The target was an IPT/TIG domain-containing protein from a Deltaproteobacteria bacterium: MIRAGVSAMLGIASVTLASCTDDGGPRLHAATPASSVAGGMTVLTGTRLCGESGNCATAGGAVRIGLDDAVQANITMYSDTSAEIRIPTVTPVGPTSIVLTVNEKASNTLAFEILPP

The starting binder was a nanobody, numbered here sequentially rather than by an antibody scheme: QVQLQESGGGLVMTGGSLRLSCAVSGRTVSDFAMAWFRQAPGKEREFVSGMSASGGVTYSADSVKDRFTISRDKTKNTVYLQMNSLKPEDTAVYYCAAKRPEGYNNPARPESIDYWGQGTQVTVSS

Computed backbone of the complex, before any changes:
């Protein structure tokens, strides 16, 4: 019998992650474009971006860009399925990630790239 | 300096239609997220419909989303609210609002708005 480590690793990875994603929180599917300069804009597509209520007039959605030292991006308008954001001019160049939080629930991380000016 | 001037309000019968206009001066309409709010007597000002600075994302309050449509004409530097199937409950002063994209995030909140118009009255009668 192979070590317990090999069996446990396969069993844990395939089962646990699939069931933890549906907490009623937002999900991000894509950014269009998938890269931009600091100060630019992109449109995030997804689901439940305005939370479980779907009421974007009252939802407190927030977008953060970054791995460790994230900065908040400004949402210029959003619906439950789309959010236009302005990337802060102070955002560091390079590969990064985007997370949207609404009603204390965070989305998946979405890969993104900040292009040099 | 930025100014917003609404027009197109008036008296209309239940079931009728009206188109409000908001002329933007001082800066290009595309510099802002644009929104319409309304305030009925004795009530707080409430969000009606909004459009992102690029024009690519729009959102309308549930009470109007099947009846009201926000749009703009960049050559006229003007934002519109097409109001169809009007009800007495739509009676209010309607305000045009503009939000700079580098400021606070959500233009659906009145405290986030950088510039307001003077308002135009819409009255829907039976």
């Amino acid at each position: 019998m192979i070590r317990a480590g090999v069996s446990a690793m396969l069993g844990i990875a395939s089962v646990t992650l699939a069931s933890c994603t549906d907490d009623g929180g937002p999900r991000l599917h894509a950014a269009t474009p998938a890269s931009s300069v600091a100060g630019g804009m992109t449109v995030l597509t997804g689901t439940r971006l305005c939370g479980e209520s779907g009421n974007c007039a009252t939802a407190g959605g927030a977008v953060r860009i970054g791995l460790d030292d994230a900065v908040q991006a400004n949402i210029t308008m959003y619906s439950d399925t789309s959010a236009e954001i302005r990337i802060p001019t102070v955002t560091p160049v390079g590969p990064t990630s985007i997370v949207l939080t609404v009603n204390e629930k965070a989305s998946n991380t979405l890969a993104f790239e900040i292009l040099p000016p | 300096q930025v100014q917003l001037q609404e027009s197109g309000g008036g008296l209309v019968m239940t079931g009728g239609s009206l188109r409000l206009s908001c002329a933007v001066s001082g800066r290009t309409v595309s510099d802002f997220a644009m929104a319409w709010f309304r305030q009925a007597p004795g009530k707080e000002r409430e969000f009606v419909s909004g459009m992102s600075a690029s024009g690519g994302v729009t959102y309308s309050a549930d009470s109007v989303k099947d009846r009201f449509t926000i749009s703009r004409d960049k050559t006229k530097n003007t934002v519109y609210l097409q109001m169809n199937s009007l009800k007495p409950e739509d009676t209010a002063v309607y305000y045009c609002a503009a939000k700079r994209p580098e400021g606070y995030n959500n233009p659906a909140r009145p405290e986030s708005i950088d510039y307001w118009g003077q308002g135009t009255q819409v009255t829907v009668s039976s």

The site lay mainly on the target's strands, taking in M41, V43, N74 through S79, S82 through E84, and R86, with a neighbouring patch around helical C56 and A57. The binder met it chiefly through its CDR2 and CDR3 loops. Every structure and binding effect described here was predicted by computation, and none was measured.

The first candidate carried P107G in CDR3, and computed binding went down sharply. Proline had rested against target M77, whereas the glycine variant could not be placed reliably. Losing the ring probably removed both a nonpolar contact and a restraint on the loop.

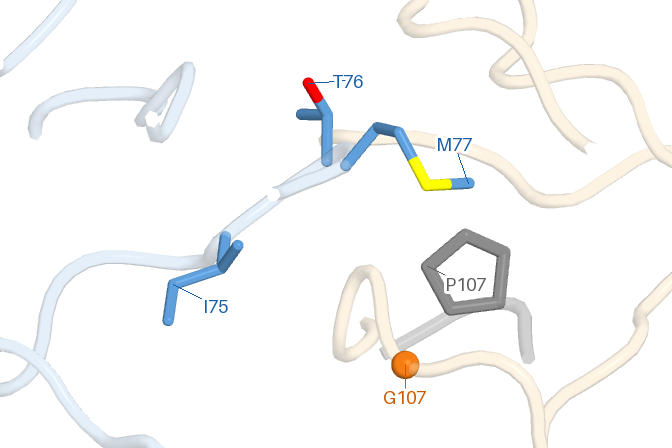
P107G overlaid on the earlier pose near target I75, T76 and M77, with the old side chain gray, the new one orange and target residues blue. In every panel, a dashed line is a polar contact in that particular model; only those that persist from model to model count as bonds in the text.

With Y59D in CDR2, the modelled interface deteriorated severely. Tyrosine had hydrogen-bonded to target N55 and the C56 backbone while lying against C56, A57 and S79. No dependable pose emerged for aspartate, which was presumably too short and too charged to replace the aromatic ring.

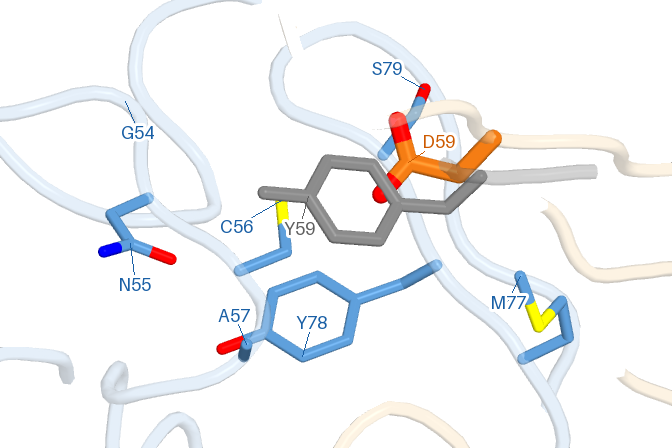
Y59D beside target N55, C56, A57 and S79.

N106Y in CDR3 lowered computed binding greatly. Asparagine had hydrogen-bonded to the backbone of target C56 and A59, a task suited to a compact amide. The tyrosine variant had no convincing binding mode, perhaps because its ring needed more room.

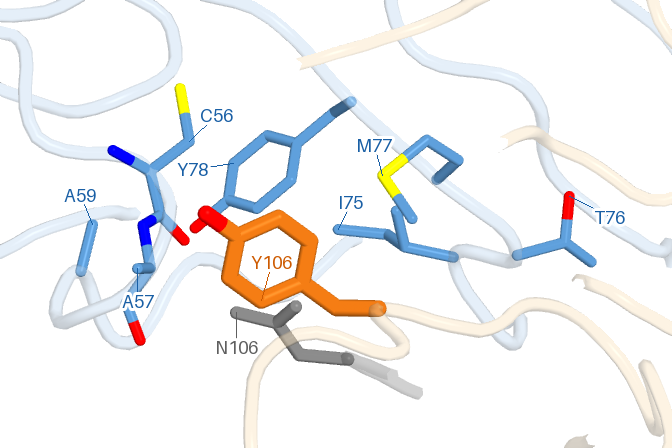
N106Y overlaid on the earlier pose near target C56, A57 and A59.

The next candidate combined G103T and N105W in CDR3, and the modelled interface deteriorated badly. The glycine backbone had hydrogen-bonded to target N74, while the asparagine only grazed target I75. Both substitutions added bulk, but with the resulting pose uncertain, neither could be singled out.

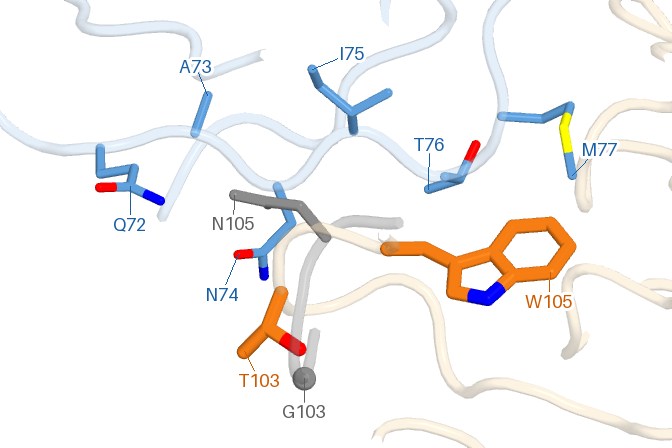
G103T and N105W overlaid on the earlier pose near target N74 and I75.

R109E, also in CDR3, sent computed binding steeply down. Arginine had hydrogen-bonded to the backbone of target T58, whereas glutamate, shorter and unable to donate such a bond, found no lasting partner. Binder N106 also lost its bonds to target C56 and A59, and the binder S54 backbone lost its bond to target E84.

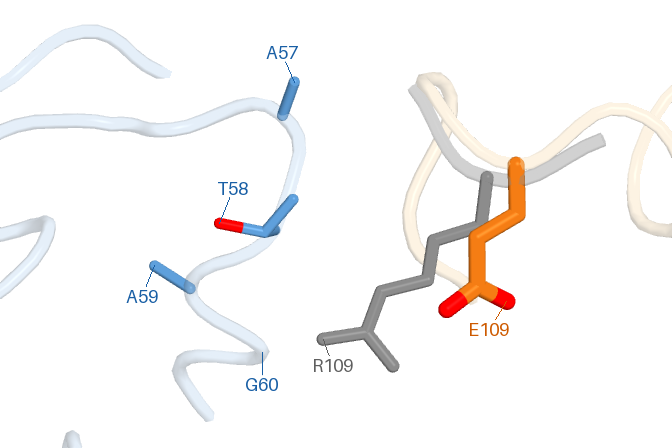
R109E beside target A57, T58 and A59.

Pairing G50T with S52T in CDR2 made the modelled interface deteriorate markedly. Glycine had just brushed target M77, and serine had nestled against target E84 and hydrogen-bonded to it. The variant lacked a trustworthy pose, and either branched side chain might have caused crowding.

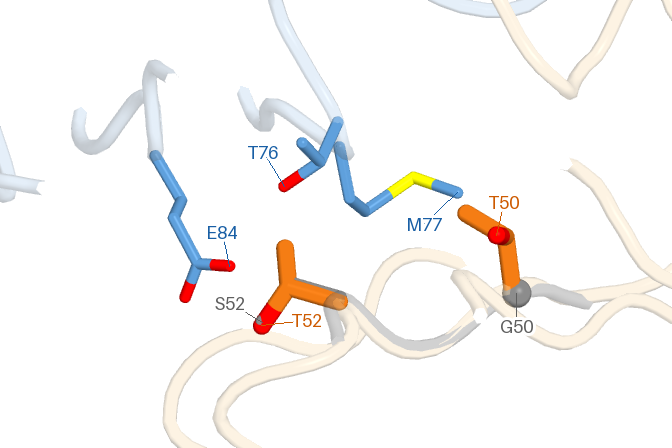
G50T and S52T overlaid on the earlier pose near target T76, M77 and E84.

Under S52Q alone, computed binding went far down. Glutamine can donate hydrogen bonds, but no reliable complex emerged in which it replaced the serine's bond to target E84. The position seemed to need a short side chain as well as a donor.

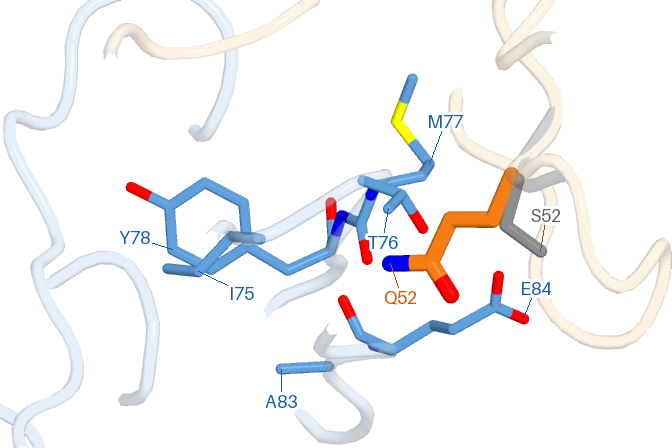
S52Q overlaid on the earlier pose near target T76, M77 and E84.

With S54T in CDR2, computed binding went up. Threonine kept the serine's backbone and side-chain hydrogen bonds to target E84 and added packing against target M41 and E84, plausibly through its extra methyl group. Elsewhere, binder Y59, P101 and E102 gained contacts with target M77, M41 and R86, respectively. Hydrogen bonds from binder Y59 to target N55, P101 to N74 and N106 to C56 were lost. This candidate replaced the starting design as the current lead.

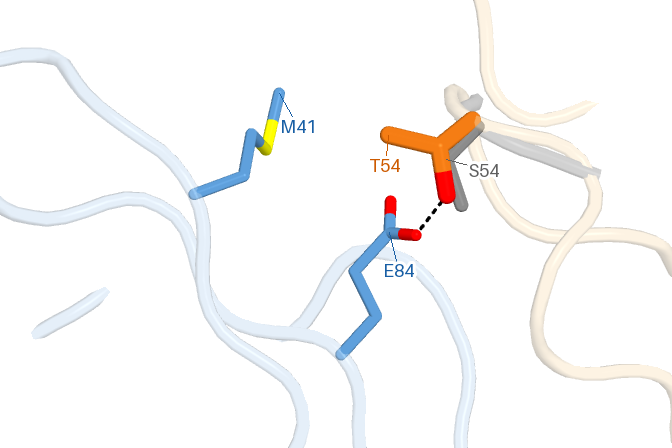
S54T beside target M41 and E84.

Adding V57N in CDR2 caused a large deterioration in the modelled interface. Valine had sat among target V43, M77, Y78, S82 and E84, and the asparagine variant could not be positioned with confidence. A polar amide was probably costly to bury against this partly hydrophobic patch.

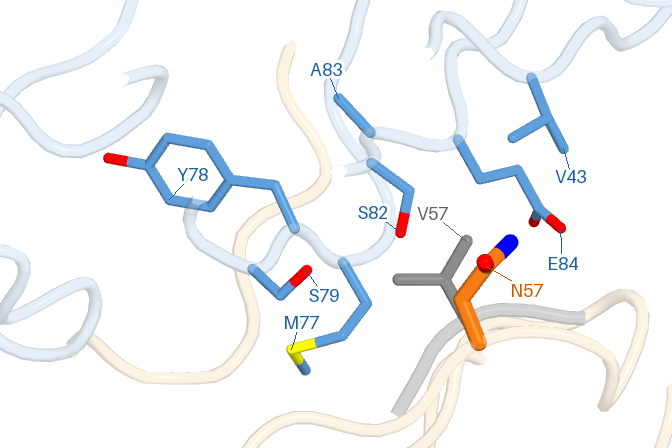
V57N overlaid on the earlier pose near target V43, M77, Y78, S82 and E84.

E102K in CDR3 left computed binding essentially unchanged. Glutamate had lain against target R86, whereas lysine instead bonded through its backbone to target N74. Binder S52 and A53 gained packing on target T76, and binder P101 gained a backbone bond to R86, but binder N105 lost the contacts it had by then made with target G61 and I75. These shifts may have cancelled out, and the substitution was not kept.

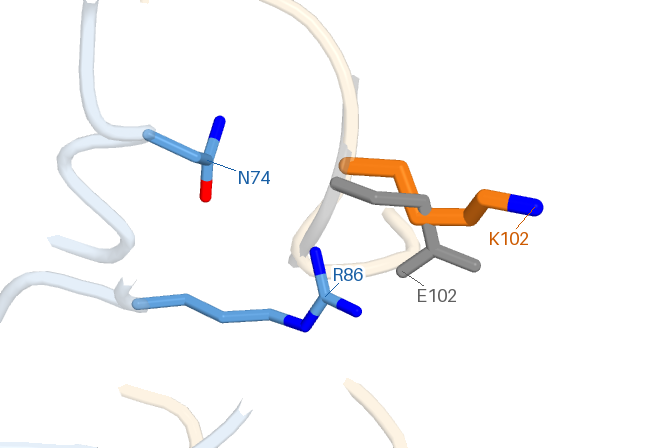
E102K beside target N74 and R86.

When G103E was tried, computed binding went down. The glycine's backbone bond to target N74 gave way to a glancing contact. Binder P101 picked up a bond to N74 and packing on target T76, but binder N105 lost its bond to target G61 and its packing on I75. Together with the earlier threonine-containing pair, this suggested that the loop preferred glycine here.

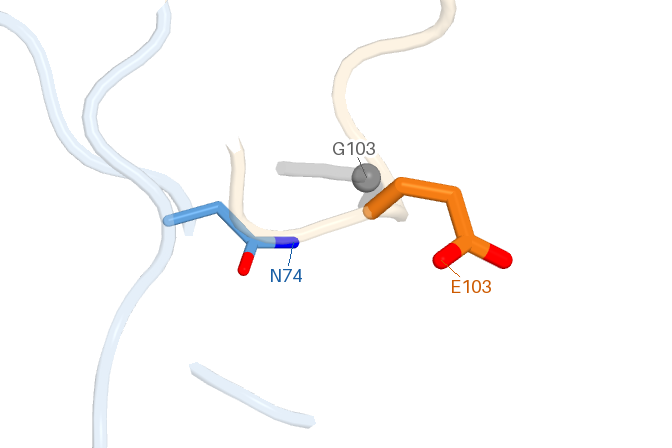
G103E beside target N74.

The single substitution G50S made the modelled interface deteriorate drastically, leaving no credible pose. The glycine's faint contact with target M77 did not explain so large an effect. Since the earlier pair containing G50T had also fared poorly, there may have been no room for a side chain.

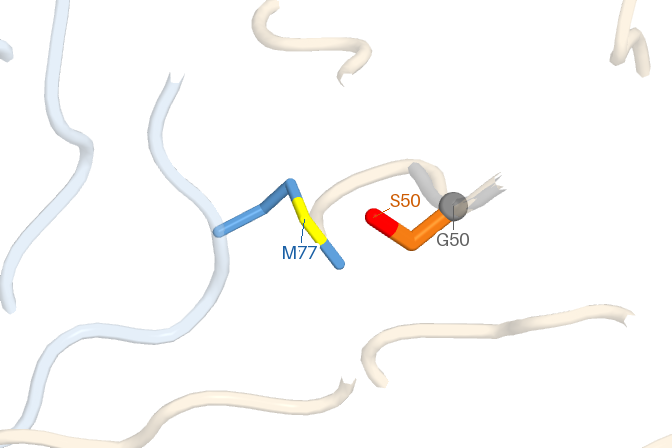
G50S overlaid on the earlier pose near target M77.

With A108F in CDR3, the modelled interface improved. Alanine had reached only target A57, while phenylalanine spread across C56, A57, M77 and Y78, apparently covering nonpolar surface that a methyl group could not. Binder A53 gained contact with target M41, and binder P101 regained its bond to target N74. Binder F47 lost contact with target A57, and binder N105 and N106 lost bonds to target G61 and A59, respectively. The current lead now carried S54T and A108F.

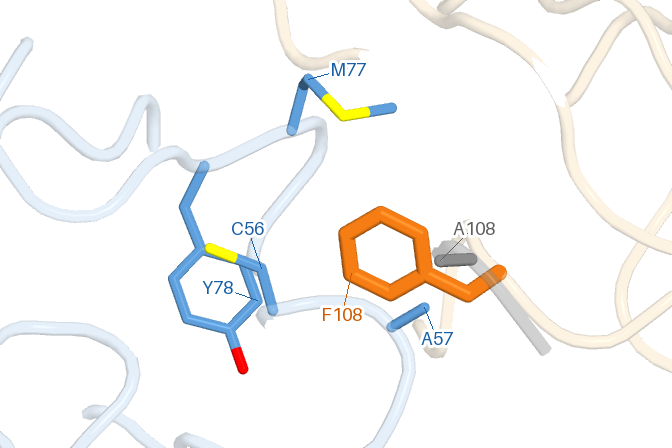
A108F beside target C56, A57, M77 and Y78.

A33S in CDR1 and P101V in CDR3 were introduced together, and computed binding went up. Serine retained the alanine's packing on target T76 and added a hydrogen bond to its backbone. Valine retained the proline's packing on target M41 and R86 and also reached T76, but gave up the backbone bond to N74. Binder K99 gained a bond to the target I75 backbone and binder N105 met target Q72, while binder A53 left target M41. Closer engagement of T76 may have helped, although neither substitution was tested alone. Both entered the current lead.

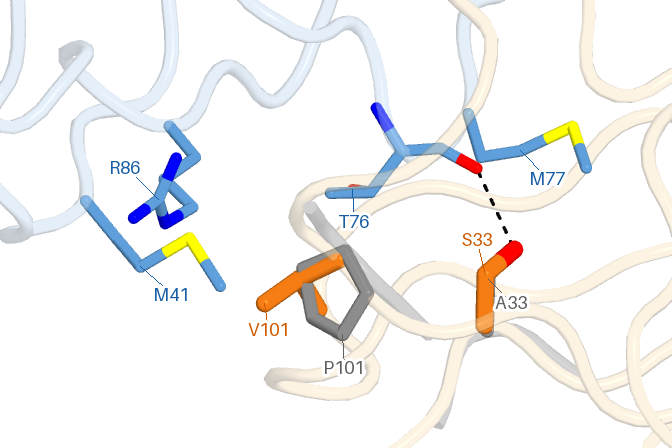
A33S and P101V beside target M41, T76, M77 and R86.

S52D in CDR2 brought computed binding down heavily, with no secure pose. Aspartate would have put a negative charge beside target E84, where serine had offered a hydrogen bond. Glutamine and the threonine-containing pair had also done poorly, consistent with a need for a small, neutral donor.

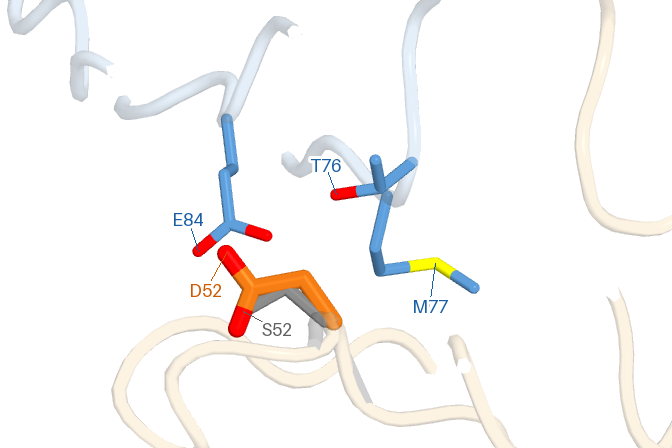
S52D overlaid on the earlier pose near target T76, M77 and E84.

The best design overall therefore carried A33S, S54T, P101V and A108F. Its interface was confidently modelled, and its predicted binding was far better than that of the starting design: QVQLQESGGGLVMTGGSLRLSCAVSGRTVSDFSMAWFRQAPGKEREFVSGMSATGGVTYSADSVKDRFTISRDKTKNTVYLQMNSLKPEDTAVYYCAAKRVEGYNNPFRPESIDYWGQGTQVTVSS

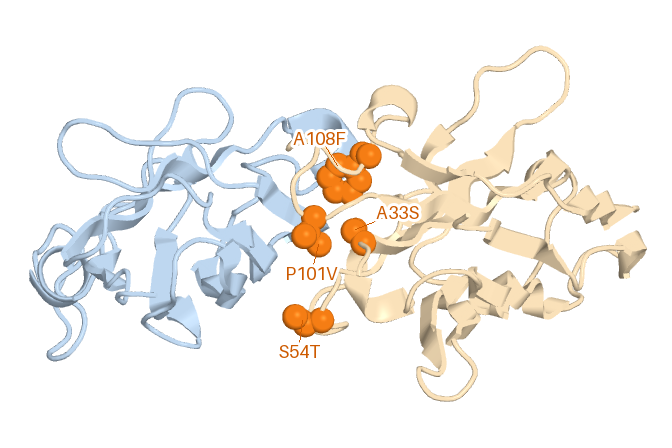
The whole final complex, with the target pale blue, the binder pale orange and side chains that differ from the start shown as orange spheres.

Against this target, the predictions favored small, neutral hydrogen-bond donors around target E84, supplied by binder S52 and T54 and the A53 backbone. Around target M77 and the adjoining C56 and A57, they favored nonpolar and aromatic side chains: valine at binder position 57, tyrosine at 59, proline at 107 and phenylalanine at 108. Along target N74 to T76, they favored hydrogen bonds involving the backbone of one partner or the other, with glycine kept at binder position 103 and serine at 33 accompanied by valine at 101. Binder position 102 tolerated either charge.

The predictions also favored keeping binder N106 and R109, although neither was among the main contacts of the final model. They argued against a side chain at binder position 50, extra length or negative charge at 52, a bulky ring at 106, an acid at 103 or 109, and polar or smaller replacements for V57, Y59 and P107. Added bulk was rewarded where it appeared to reach nonpolar target surface while leaving the hydrogen bonds to target E84 intact.